How does a small protein grip a surface that mixes aromatic rings, charged side chains and exposed loop backbone? It has to cover the greasy parts while giving each polar group it buries a partner to replace water. That is the problem posed by this site on a bacterial gamma-glutamylcyclotransferase family protein. All structures and effects on binding here are a model's estimates, not measurements.

The target sequence is MPDDFAAMKLFVYGTLMRGMSRHRYLKQSRYLDAARLQAELYDLGRYPGIKAGSSFVMGELYEVDAQTLAQIDAVEDYKPDDEINSLYVRRLVEVTCMSDGRTTTAFAYFYNGPVHEHWRIAHGDYRRYYSSMRESSKKL

The starting design, a 69-residue minibinder, is ELEIDEETWDAANRLYRFVVALTDEPFPPPRSEEGFARAYRFLRRAAERGELDERGLRVLRRMRRYVER

The binder meets the target through its first helix and the proline-rich loop that follows. Each variant makes one substitution in the template, the best design so far.

Is R31Y likely to hurt the interaction with the target? Yes, it is predicted to hurt badly. The binder's loop residue Arg31 forms a salt bridge with the target's Asp43, hydrogen-bonds to the Gly45 backbone and lies against Met133. Tyrosine gives up the positive charge, apparently without compensation, and the variant has no reliable placement on the target.

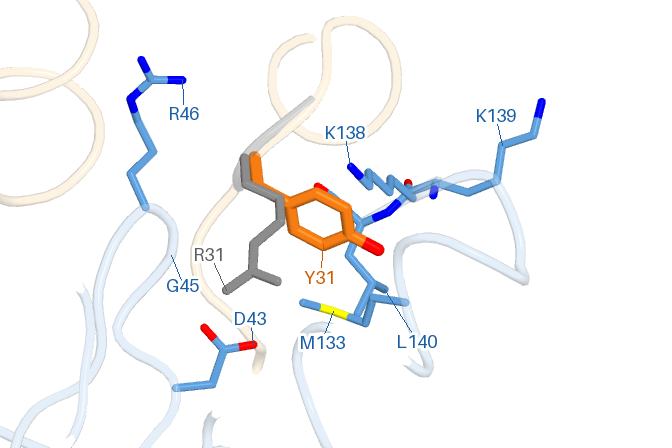
R31Y overlaid on the template's pose near the target's Asp43, Gly45 and Met133, with the old side chain gray, the new one orange and target residues blue. In every panel, a dashed line is a polar contact in that particular model; some don't hold up in repeat predictions, and the text doesn't count them.

What does R17H do to complex formation? It is predicted to disfavor it strongly. From the first helix, Arg17 rests against the target's Leu44, Tyr111 and Trp119 and hydrogen-bonds to Tyr47, Tyr111 and the Leu44 backbone. Histidine is probably too short to span these partners, and no convincing complex emerges.

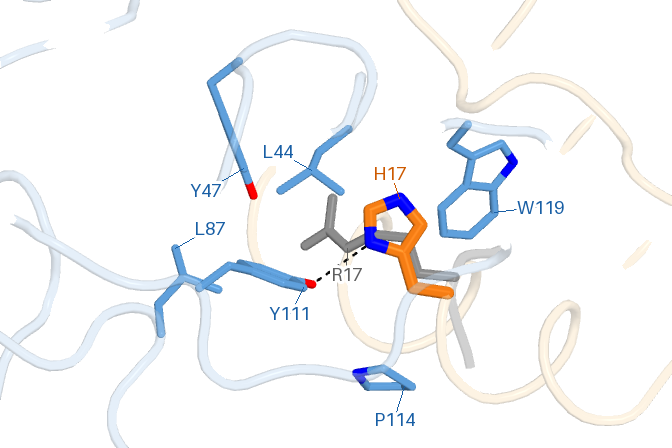
R17H beside the target's Leu44, Tyr47, Tyr111 and Trp119.

Is E33A predicted to bring stronger binding than the template's? No, predicted binding is far weaker, and the docking becomes uncertain. Glu33, in the binder's second helix, has no lasting contact with the target, so the contacts do not explain this result.

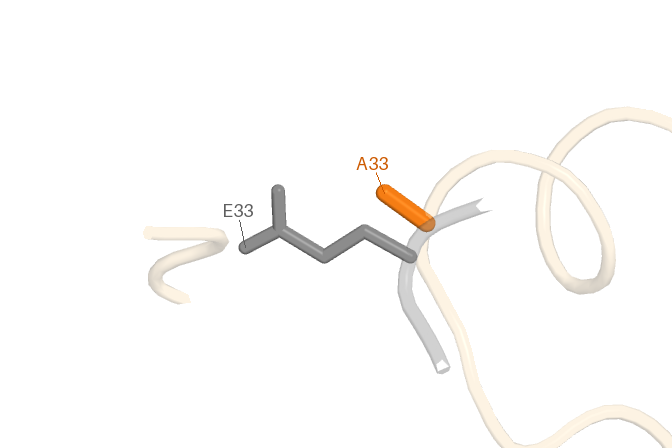
E33A, with no target residue close enough to be drawn.

Relative to the template, would E25I be expected to raise or lower binding? It is predicted to lower it. Glu25 in the binder's loop only grazes the target's His118, and isoleucine finds no steady partner. The binder's Pro26 gains contact with the target's His116, while Pro28 loses Trp119, suggesting that the branched side chain shifts the loop unhelpfully.

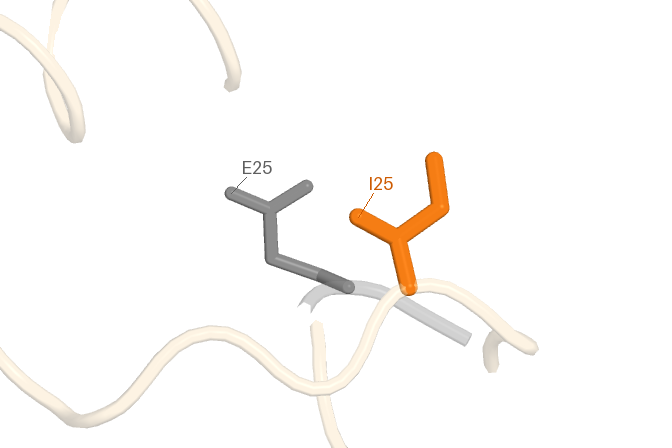
E25I, with no target residue within drawing range.

Should we expect F27V to harm the interaction? Yes, severely, and the modelled binder has no settled position. Phe27 hydrogen-bonds to the target's Trp119 through its backbone, which valine could also do. Perhaps the ring supports the loop shape that presents this bond.

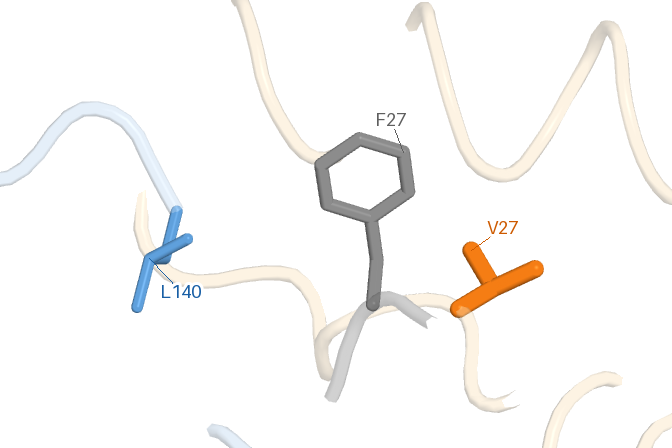
F27V overlaid on the template's pose near the target's Leu140.

What is the outcome of P30L for complex formation? It is predicted to be favored. Pro30 in the binder's loop brushes the target's Gly45, Arg46 and Leu140, and leucine is just as lightly engaged, with Leu44, Gly45 and Arg46. The larger changes lie elsewhere: the binder's Arg14 meets the target's Leu87, the Glu25 backbone bonds to His116, and Pro29 trades Leu44 for Asp43, although Pro28 loses Trp119. Removing proline's backbone constraint may let the loop settle better. This variant becomes the template.

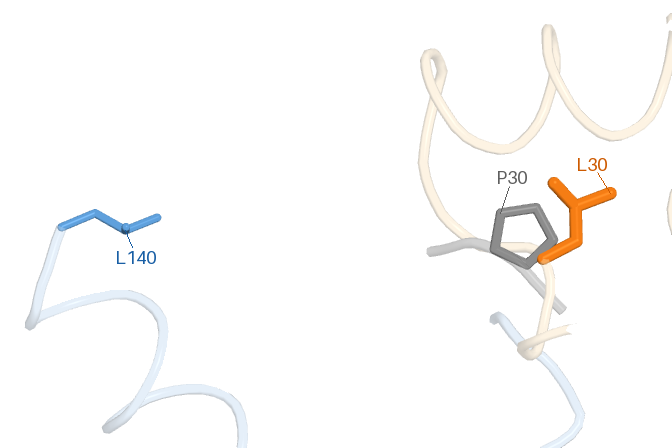
P30L near the target's Leu140.

With Leu30 in place, is R17H expected to give stronger binding? No, predicted binding weakens greatly. His17 keeps arginine's contact with the target's Leu44, Tyr111 and Trp119 and its hydrogen bond to Tyr111, but loses the bonds to Tyr47 and the Leu44 backbone. The binder's Asn13 picks those up, while Arg14 exchanges its salt bridge with the target's Asp77 for a bond to the Ser86 backbone. This rearrangement seems a poor replacement for arginine's reach and charge.

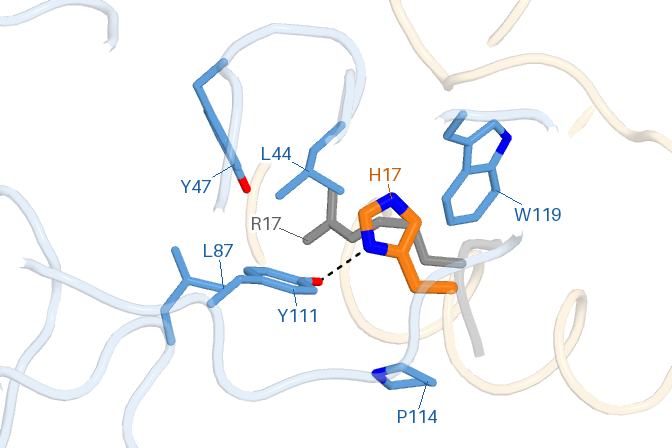
R17H among the target's Leu44, Tyr47, Tyr111 and Trp119.

Would T23R be expected to raise or lower binding? The prediction is a drop by a wide margin, with no dependable binding mode. Thr23 sits just past the first helix, where its backbone hydrogen-bonds to the target's His116. A long, charged side chain may disturb this turn, though the contacts give no direct reason.

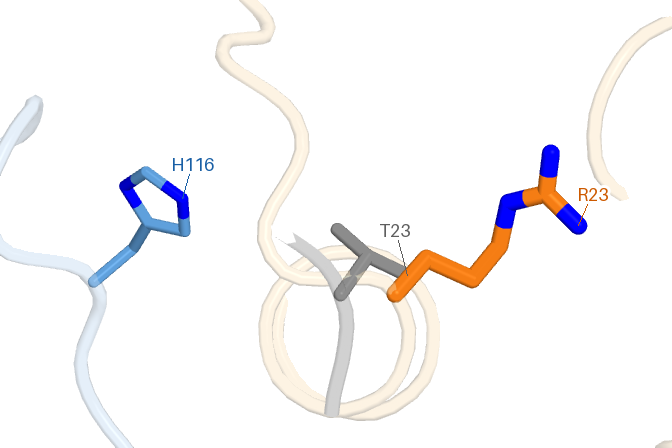
T23R next to the target's His116.

Is R31W likely to hurt the interaction? No, it is actually predicted to help. Arginine's salt bridge with the target's Asp43 and its contacts with Gly45 disappear. Trp31 instead hydrogen-bonds to Asp43, lies against Asp43, Arg46, Tyr130 and Met133, and bonds to Arg46 through its backbone. The binder's Asn13 also gains bonds to the target's backbone at Leu44 and Gly45, while Glu6 loses its salt bridge with Arg46.

The indole seems to suit this patch by combining a broad face with an NH donor. Tyrosine, tried before Leu30 was present, also has a ring and a donor, so size and geometry may matter, as may the neighboring residue. Trp31 joins Leu30 in the template.

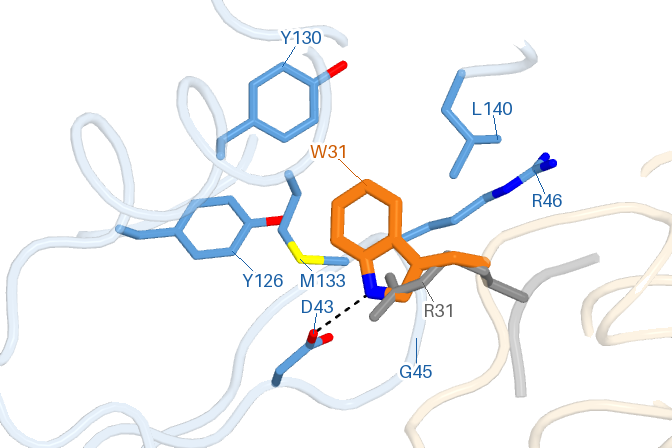
R31W among the target's Asp43, Arg46, Tyr130 and Met133.

How does F18L affect complex formation? It is predicted to be strongly disfavored, leaving the binder's position in doubt. Phe18, on the first helix, rests against the target's Pro114. Aromatic faces stack well with proline rings, and leucine, though hydrophobic, probably cannot reproduce that fit.

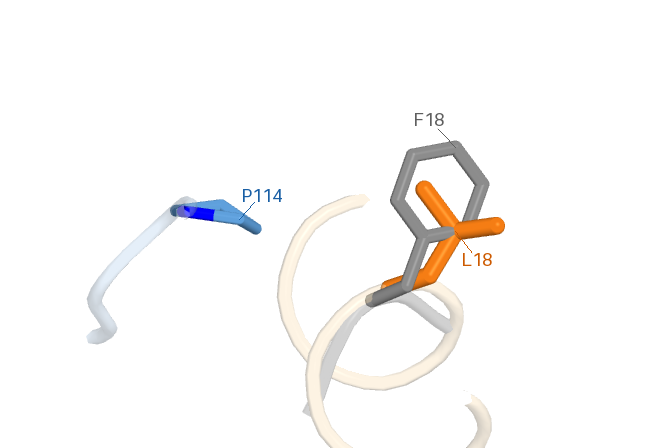
F18L overlaid on the template's pose beside the target's Pro114.

Is R17A predicted to bind more strongly than the template? No, computed binding falls sharply and no trustworthy complex forms. A methyl group can neither make Arg17's hydrogen bonds nor fill its space among the target's Leu44, Tyr47, Tyr111 and Trp119.

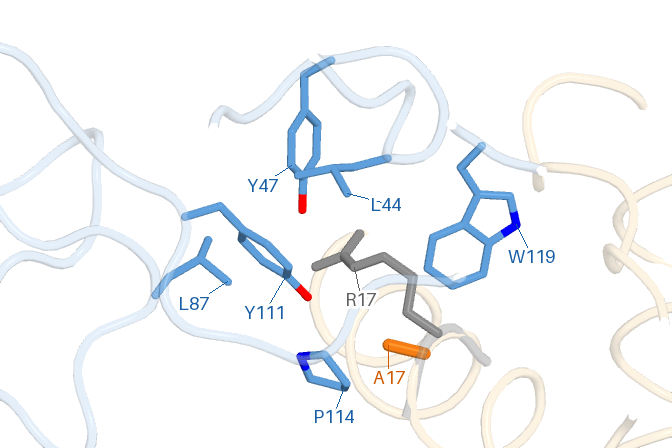
R17A overlaid on the template's pose near the target's Leu44, Tyr47, Tyr111 and Trp119.

And is R17Y predicted to raise or lower binding? It is expected to lower it a great deal, again without a clear docking. Tyrosine offers bulk and a hydroxyl, but not a flexible chain ending in a charged group of donors. The target's Tyr47, Tyr111 and Leu44 backbone appear to need that combination.

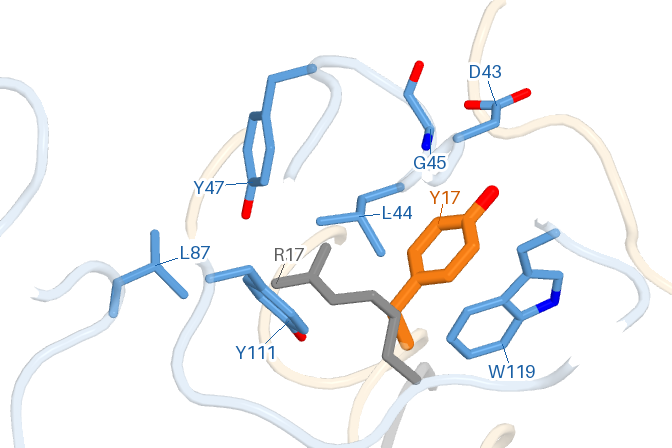
R17Y near the target's Leu44, Tyr47, Tyr111 and Trp119.

Could P29Y damage the interaction? Yes, the predicted damage is large, and the binder is no longer placed reliably. Pro29 in the loop nestles against the target's Asp43 and Trp119. Tyrosine may both crowd this spot and loosen the backbone.

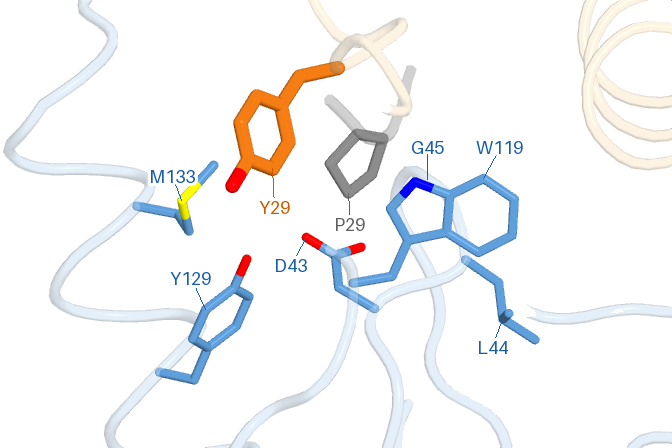
P29Y overlaid on the template's pose near the target's Asp43 and Trp119.

What follows for complex formation from P29R? It is predicted to be heavily disfavored, with no well-defined arrangement. Arginine could in principle pair with the target's Asp43, but like tyrosine it lacks the compact, rigid ring that seems to fit beside Trp119.

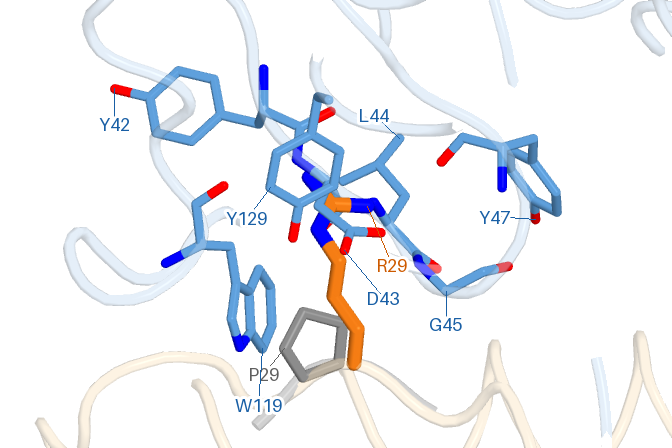
P29R overlaid on the template's pose near the target's Asp43, Leu44 and Trp119.

Is W31Q expected to lead to stronger binding? No, modelled binding is much weaker. Gln31 keeps the hydrogen bonds to the target's Asp43 and Arg46, still touches Met133 and adds Gly45. It loses tryptophan's close packing against Asp43, Arg46 and Tyr130, which suggests that hydrogen bonds alone are not enough here.

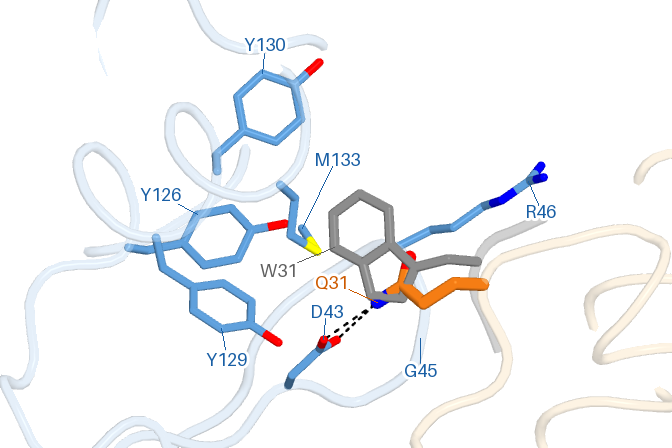
W31Q among the target's Asp43, Gly45, Arg46, Tyr130 and Met133.

Compared with the template, would R14P be expected to raise or lower binding? It is predicted to lower it steeply, and the docking is unreliable. Arg14 forms a salt bridge with the target's Asp77 and leans on Leu87. Proline removes the charge and reach and probably also kinks the first helix, effects this variant cannot separate.

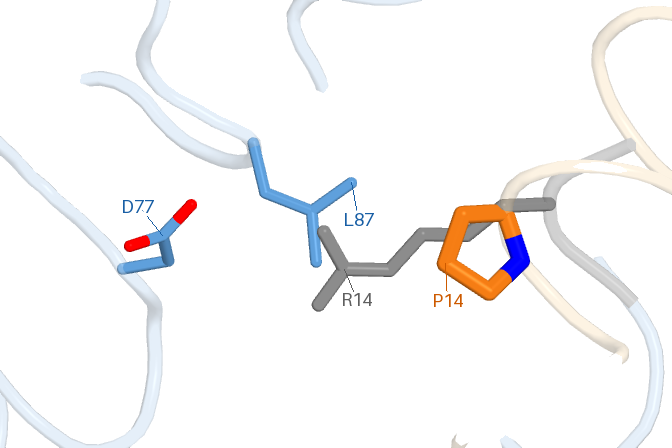
R14P near the target's Asp77 and Leu87.

Is W31E likely to harm the interaction? Yes, it is expected to do great harm, and no credible complex results. Glutamate gives up the indole's contact with the target's Arg46, Tyr130 and Met133, and puts a negative charge where Asp43 had a donor, probably repelling it.

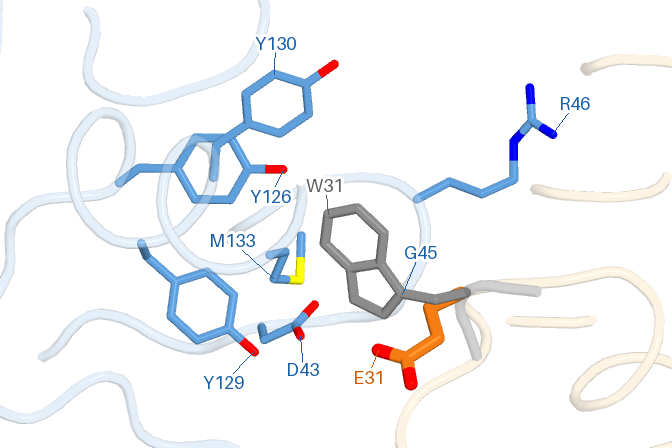
W31E near the target's Asp43, Arg46, Tyr130 and Met133.

The best design overall carries P30L+R31W. It is predicted to bind far better than the starting design, through a confidently modelled interface.

Its sequence is ELEIDEETWDAANRLYRFVVALTDEPFPPLWSEEGFARAYRFLRRAAERGELDERGLRVLRRMRRYVER

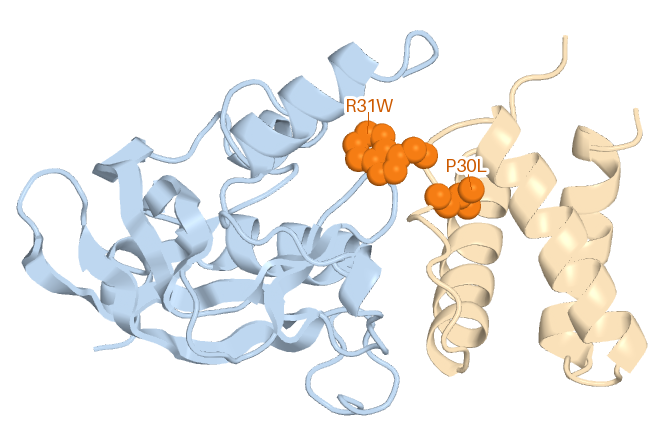
The final complex, with the target pale blue, the binder pale orange and the side chains changed by P30L+R31W as orange spheres.

So what does this target want from a binder? On the first helix, the predictions favor Arg17, bonding to the target's Tyr47, Tyr111 and Leu44 backbone, over histidine, alanine or tyrosine. They also favor Arg14 opposite the target's Asp77 and the aromatic Phe18 against Pro114. In the binder's loop, they favor compact Pro29 beside the target's Trp119, leucine over proline at position 30, and Trp31, which donates a hydrogen bond to Asp43 while covering Tyr130 and Met133.

They argue against proline at binder position 14, large side chains at 29, and glutamine or glutamate at 31. They also favor keeping the binder's Thr23, Glu25, Phe27 and Glu33, a reminder that side chains with little direct contact can still matter.